Q: The target is a bacterial glyoxalase/bleomycin resistance protein/dioxygenase: MNNPRQMKLMKYAIVLIALGVAKSCFAADPADTVQTTNRPAMSQTNSNVVSVRYMIDDVEAAVAFYTNHLGFRLETDASPAFASVVRGNLRLLLGGAKSSGRQPLADGTKPVPGGWNRILLEVSDINAEAARLRAAGVKFRREDIVSGPGGSQIWVVDPSGNLVELFQPK

The starting design is an 82-residue minibinder: RRVRARVPDYEFELEVEQAAPVEVPRGPLLAAFARNLDSGRPVLSFLRVRDGEATVESMPPIDDLARLEEEAEEHLRALRAQ

Co-folded model of the target and the binder:
């Protein structure tokens, strides 16, 4: 719950951060403050980021799964409705039941989690990763390591039933 | 003040208590301490405002209120390294 003393401390923290980089913001509406310069900085698009949307039943459980077991970092915590987690150049969008991606299509079809398409995470030692994930109680869709011409793979399942592939290339 | 904020699959309102501009390589952001009106939770949000719309660039977790200033500075440093 909101604690008035903690709220005051957070206000001071934001002001201190802002004073280090920008002119005072106290004269303007928050929505307008970013536009006090009429010239955008020489901005660069984040062209190296790839985003994938996963449909999620329990956003907090999904955040815990990806951050505790698969090396993702929490970027945006708008739980319980939405979160995003990142690993390298991959941004994984964890959309809950209220997200636009879960709403019925015009024909009444309702999107659901699961399916066969999956993100693929390359690993250097798939035997070590499989052992670690089994010890952590992570569910596998395919318990045996499957080897093929390009390398070896396992599939794990997130709390909503979505697949994640771990892959060791040759 | 209330700001309609967007994440890729959802939008919600923030009740902003304090905000300040910050400069990052991909253009300025609004650093906002606010309350997420859907969850009731306090949040630190970094918003990109374009054409009157506010998009959440990030909304990092706050793990320790006693270290809030340190955590906010670490996150801002990370945004500036992008």
């Amino acid at each position: 719950m909101n604690n008035p003393r903690q709220m005051k401390l957070m206000k001071y923290a934001i002001v201190l951060i802002a004073l280090g980089v920008a002119k005072s913001c106290f004269a303007a509406d928050p929505a307008d403050t970013v536009q006090t310069t009429n010239r955008p900085a020489m901005s660069q698009t984040n062209s190296n980021v790839v985003s994938v949307r996963y449909m999620i039943d329990d956003v907090e459980a999904a955040v815990a799964f990806y951050t505790n077991h698969l090396g993702f970092r929490l970027e945006t915590d708008a739980s319980p409705a939405f979160a995003s987690v990142v690993r390298g150049n991959l941004r994984l969008l964890l959309g809950g039941a209220k997200s636009s991606g879960r709403q019925p299509l015009a024909d009444g079809t309702k999107p659901v989690p699961g399916g066969w398409n999956r993100i693929l995470l390359e690993v250097s030692d798939i035997n070590a990763e499989a052992a670690r994930l089994r010890a952590a109680g992570v569910k596998f869709r395919r318990e045996d390591i499957v080897s093929g011409p390009g390398g070896s793979q396992i599939w794990v399942v997130d709390p909503s039933g979505n697949l994640v592939e771990l892959f060791q290339p040759k | 003040r209330r700001v309609r904020a967007r994440v890729p699959d959802y939008e919600f309102e923030l009740e902003v208590e304090q905000a300040a501009p910050v400069e990052v390589p991909r253009g300025p952001l609004l650093a906002a301490f606010a309350r997420n009106l859907d969850s009731g939770r306090p949040v630190l949000s970094f918003l990109r405002v374009r054409d009157g719309e506010a998009t959440v660039e990030s909304m990092p977790p706050i793990d320790d209120l006693a270290r809030l200033e340190e955590e906010a500075e670490e996150h801002l440093r990370a945004l500036r390294a992008q």

Where do they meet?

A: Binder M59 pairs its backbone with target E75 and D77, binder V7 and P8 rest against target F82, and binder D9 and R41 form salt bridges with target R53 and E60, respectively. Other contacts reach the target's N-terminal region. All structures and outcomes here are computed predictions, untested by experiment.

Q: Taking the best design so far as the reference, what's the binding verdict on the binder substitutions D9->Q/Q18->W/A32->M/A72->I?

A: Unfavorable: weaker predicted binding. The variant has no reliable placement. Glutamine lacks the charge D9 offers target R53, a plausible cost, but the four substitutions cannot be separated.

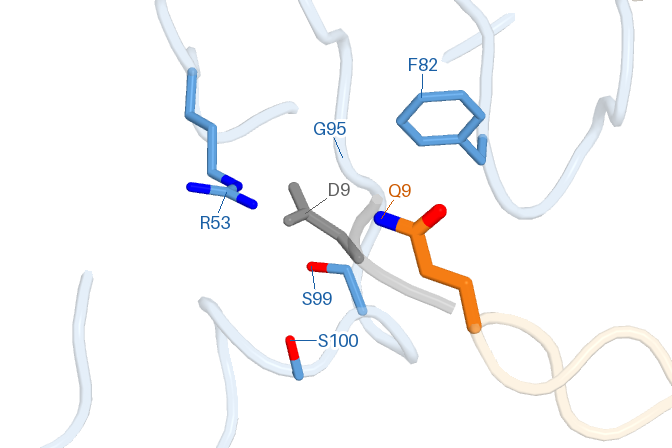
D9->Q overlaid on the reference pose, with the old side chain gray, the new one orange, and target residues including R53, S99 and S100 blue. Only one of the repeated predictions is pictured each time, with dashes for its possible hydrogen bonds; the discussion ignores those that don't recur across predictions.

Q: With Q18->L/L29->M, does the binder become less sticky?

A: Yes, it is predicted to be less sticky. In the reference, Q18 lies against target K11 and L29 has no stable partner. Leucine may suit that lysine less than a polar amide does, though the new pose is uncertain.

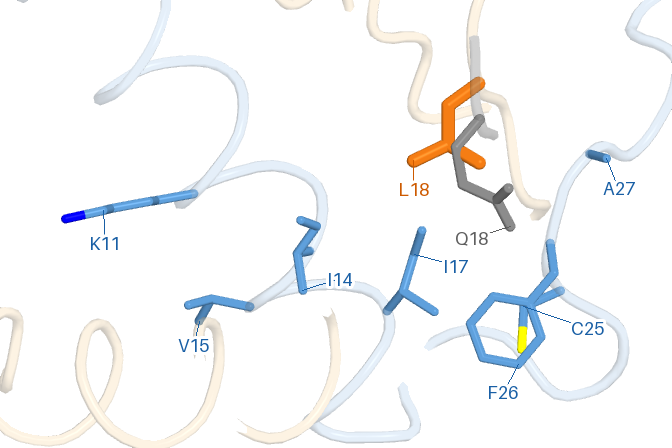
Q18->L near target K11, I14 and V15.

Q: A31->I: keep or toss?

A: Toss; predicted binding worsens. Binder A31 only grazes target I14. A branched side chain might crowd that spot or disturb the binder's strand, but there is no dependable pose to tell.

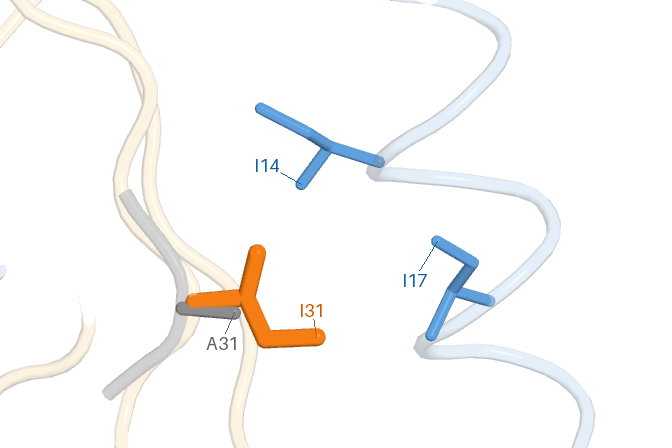
A31->I overlaid on the reference pose, beside target I14 and I17.

Q: Does A19->W tighten or loosen the modelled complex?

A: It loosens it. Binder A19 has no consistent target contact and the variant's placement is unclear, so contacts don't explain this. Tryptophan may simply be too bulky.

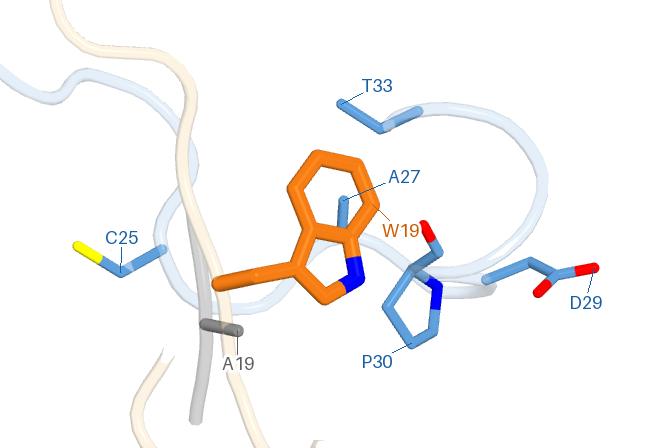
A19->W near target A27, P30 and T33.

Q: Does R1->M/E69->P hold onto the target as well as before?

A: Yes, and even better in the prediction, so it becomes the reference. Binder M1 keeps arginine's contact with target P30 and adds A31 and V34, a nonpolar patch that plausibly suits methionine. Binder P69 meets target I14, whereas glutamate brushed L16. The pose shifts, bringing binder Q18 to target Y12 and binder F33 to target V15, while binder V22 leaves target V21. Neither substitution earns the credit alone.

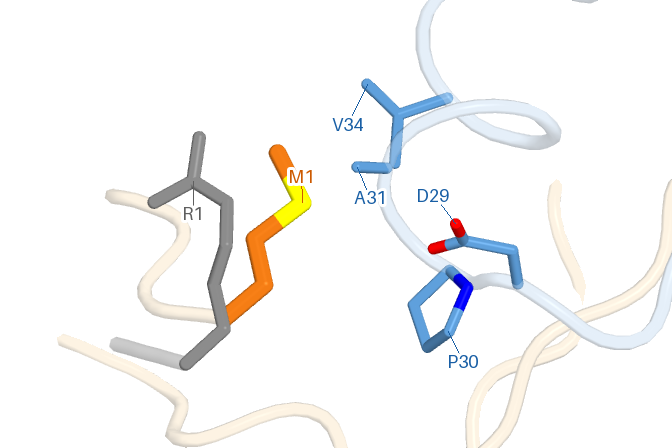
R1->M beside target P30, A31 and V34.

Q: What's the verdict on Y10->F/F33->D/M59->L/P69->A?

A: Very unfavorable: much weaker predicted binding, with no settled pose. In the reference, these positions touch target A81 and K98, V15, E75 through D77, and I14, respectively. Putting charged aspartate against nonpolar V15 is one suspect among several.

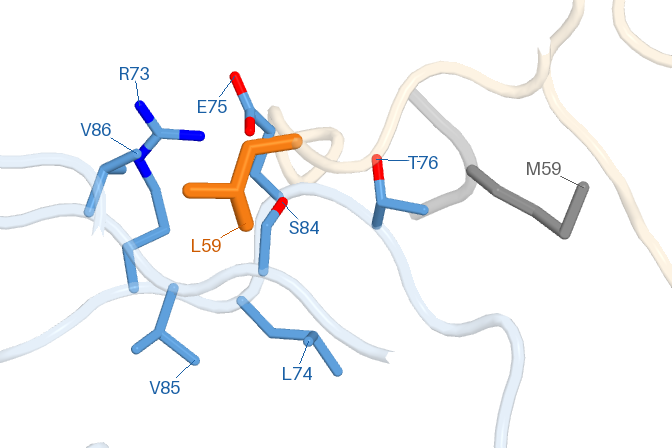
M59->L overlaid on the reference pose, near target L74, E75 and T76.

Q: Is the binder less sticky with N36->L/L76->V?

A: Yes, far less in the model, which cannot place it reliably. Binder N36 skims target S79, and binder L76 rests on target L19. Leucine may fit the polar spot poorly, or the shorter valine may fall short of L19.

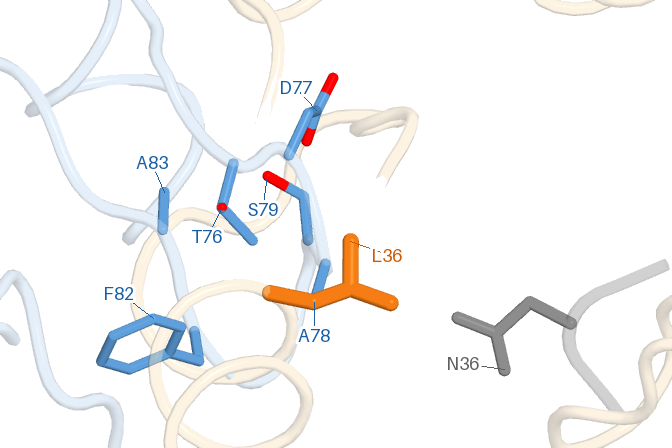
N36->L overlaid on the reference pose, near target A78 and S79.

Q: Keep or toss M1->I/V7->I/R41->K/R50->N?

A: Toss; expected binding worsens, and the pose is unresolved. Binder M1, V7 and R41 engage the target's P30 patch, F82 and E60, respectively, while binder R50 is peripheral. The first three substitutions preserve nonpolar character or charge, so shape and reach may matter.

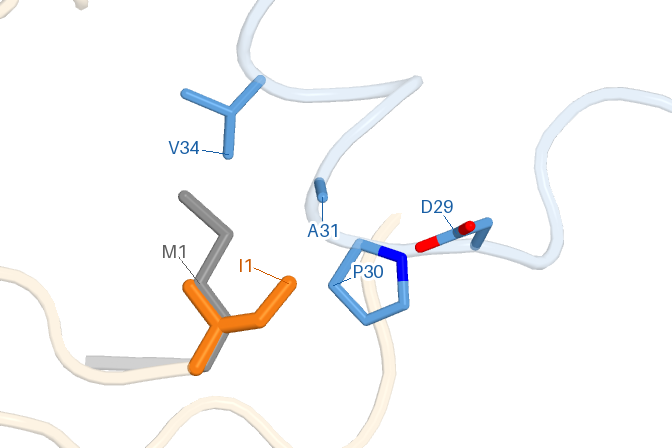
M1->I overlaid on the reference pose, beside target P30, A31 and V34.

Q: Does M59->Q tighten or loosen the complex?

A: It greatly loosens the modelled complex, leaving no trustworthy pose. Binder M59 lies against target T76 and makes backbone hydrogen bonds to E75 and D77. Glutamine has the same backbone, which suggests that methionine's nonpolar side chain supports this pairing or the binder's own fold.

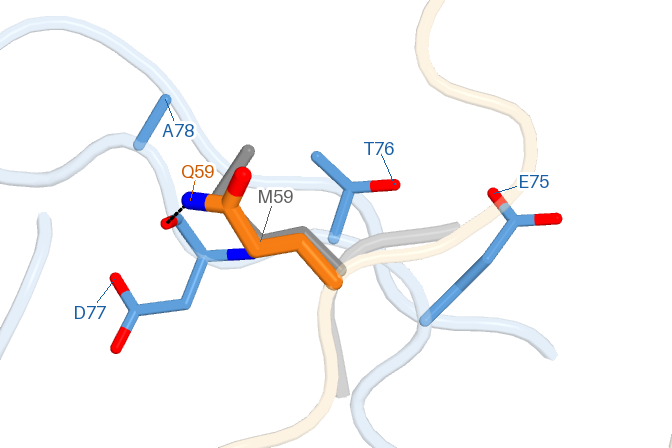
M59->Q beside target E75, T76 and D77.

Q: Does R26->N/V49->P/S58->Q/P60->Q hold on as well?

A: Yes, about as well by prediction, and the reference stays. Binder positions 26 and 49 release target Q44 and N38, position 58 stays on target E75, and Q60 reaches target L74. As the pose shifts, binder P61 gains a contact while Q18 and L30 lose some. Gains and losses may cancel.

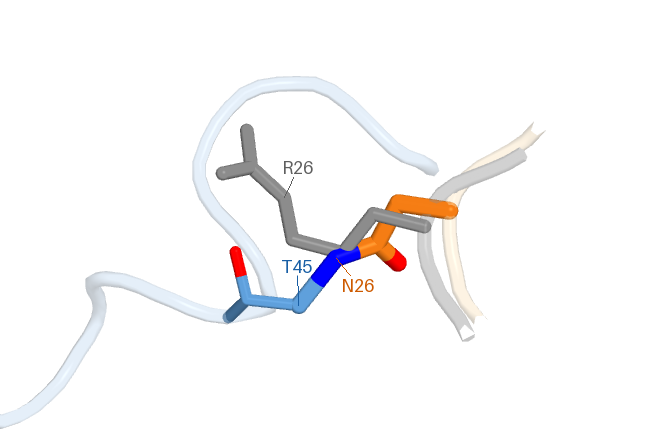
R26->N near target T45, with the old binder overlaid on the new pose.

Q: What's the verdict on E17->D/P25->A/R26->E/R41->P?

A: Strongly unfavorable: far weaker predicted binding, without a clear placement. Binder E17 and P25 make little contact, while R26 hydrogen-bonds to target Q44's backbone. Proline at 41 cannot keep the salt bridge to target E60 and may distort its strand, though its effect isn't isolated.

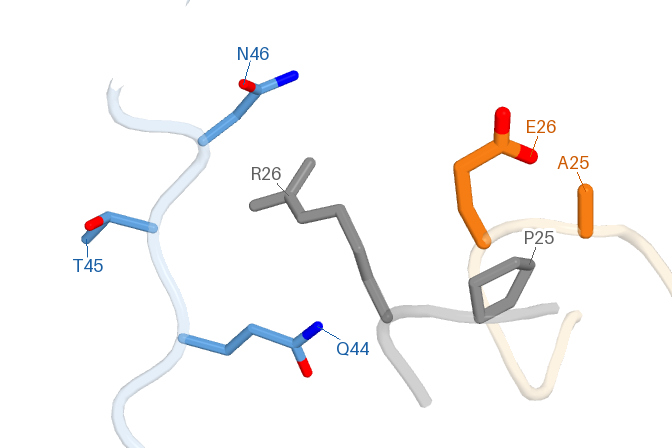
R26->E/P25->A overlaid on the reference pose, near target Q44, T45 and N46.

Q: Does P28->A/L30->Y make the binder less sticky?

A: No, it is predicted to be about equally sticky, so the reference stands. Binder P28 grazes target R39 and binder L30 covers target T33 and V34, while neither replacement finds a steady partner. The shifted pose also loses contacts with target P30 and A31. These losses leave the unchanged outcome unexplained.

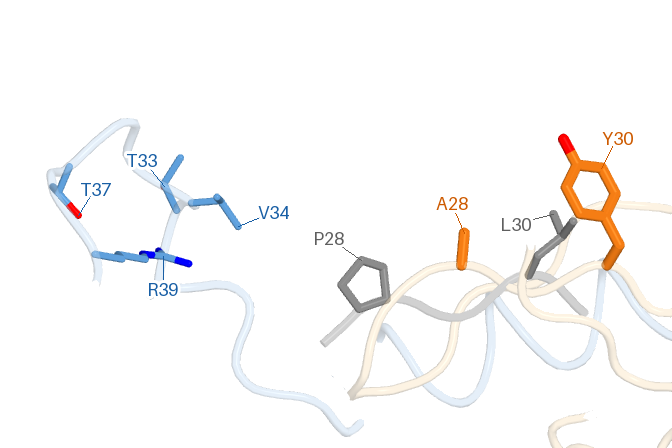
L30->Y/P28->A near target T33, V34 and R39.

Q: Q18->E/P21->E/R41->Q/P69->S: keep or toss?

A: Toss; computed binding worsens, and the pose is uncertain. The original residues meet target Y12, T37, E60 and I14, respectively. Losing the salt bridge or the proline packing could each contribute.

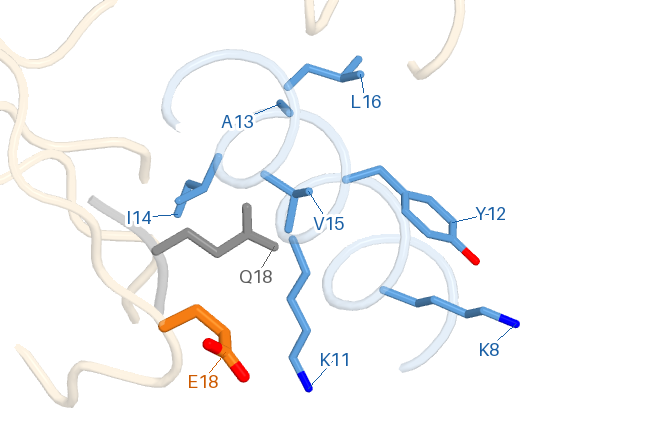
Q18->E near target K8, K11 and Y12.

Q: Does A78->P tighten or loosen the complex?

A: It tightens the modelled complex and joins the reference. Alanine here has no regular partner, whereas proline sits against target R73. Binder E17 also gains a salt bridge to target K8, and binder D9 and V22 reach target F82 and V21, although binder R26 loses its hydrogen bond. Proline usually disrupts helices, but this near the chain's end it may usefully reshape the tip.

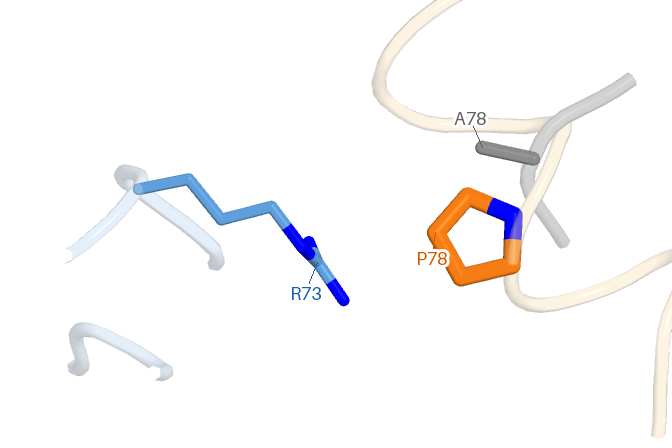
A78->P beside target R73.

Q: Does N36->R/E57->K/P60->V/L65->P still hold on as well?

A: Yes, and better in the model, making it the reference. Binder R36 turns a glancing contact into packing against target A78 and a hydrogen bond to S79's backbone, plausibly through its long reach and polar tip. Binder V60 finds nonpolar target L74, whereas proline skimmed E75. Binder K57 stays marginal, and P65 largely gives up leucine's contacts with target K11 and Y12. Elsewhere, binder V7 and P61 gain contacts while P8 and Y10 lose some. No single substitution can be credited.

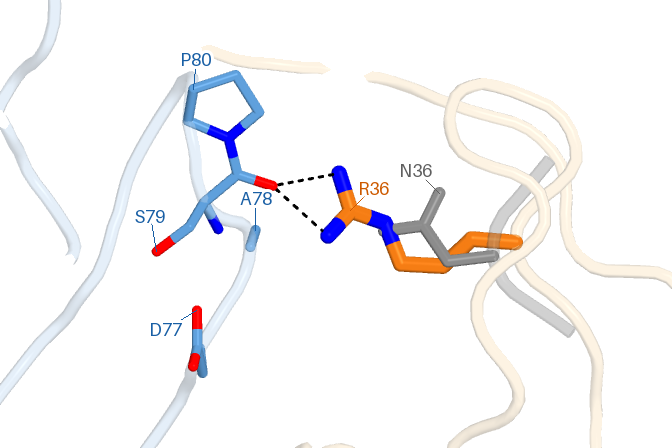
N36->R beside target A78, S79 and P80.

Q: Which design is best overall?

A: The one carrying R1->M/N36->R/E57->K/P60->V/L65->P/E69->P/A78->P, which has a confidently modelled interface and far better predicted binding than the start: MRVRARVPDYEFELEVEQAAPVEVPRGPLLAAFARRLDSGRPVLSFLRVRDGEATVKSMVPIDDPARLPEEAEEHLRPLRAQ

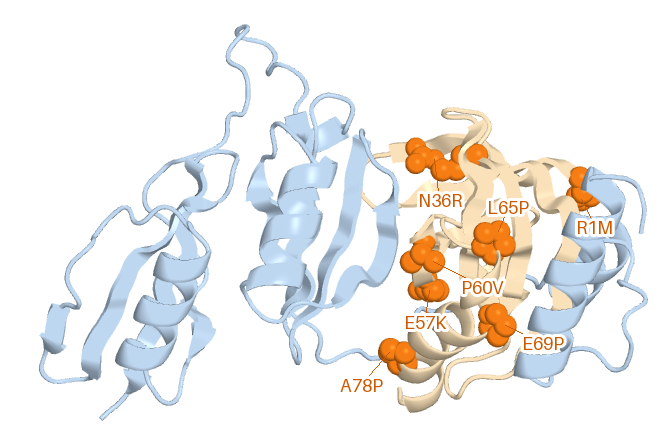
The final complex, with the target pale blue, the binder pale orange, and side chains that differ from the start as orange spheres.

Q: What does this target want from a binder?

A: The predictions favor methionine at binder position 59, paired with target E75 and D77, and proline at 78, against target R73. Single substitutions support both. With less certainty, they favor methionine at 1 for target A31 and V34, arginine at 36 for target S79's backbone, and valine at 60 for target L74. Nonpolar binder F33, P69 and L76 cover the target helix from Y12 to L19, with polar binder Q18 alongside, and binder D9 and R41 complement target R53 and E60.

They disfavor glutamine at binder position 59, tryptophan at 19 and isoleucine at 31. Removing those salt bridges or putting a negative charge at 33 also looks risky, though that evidence comes only from combined substitutions.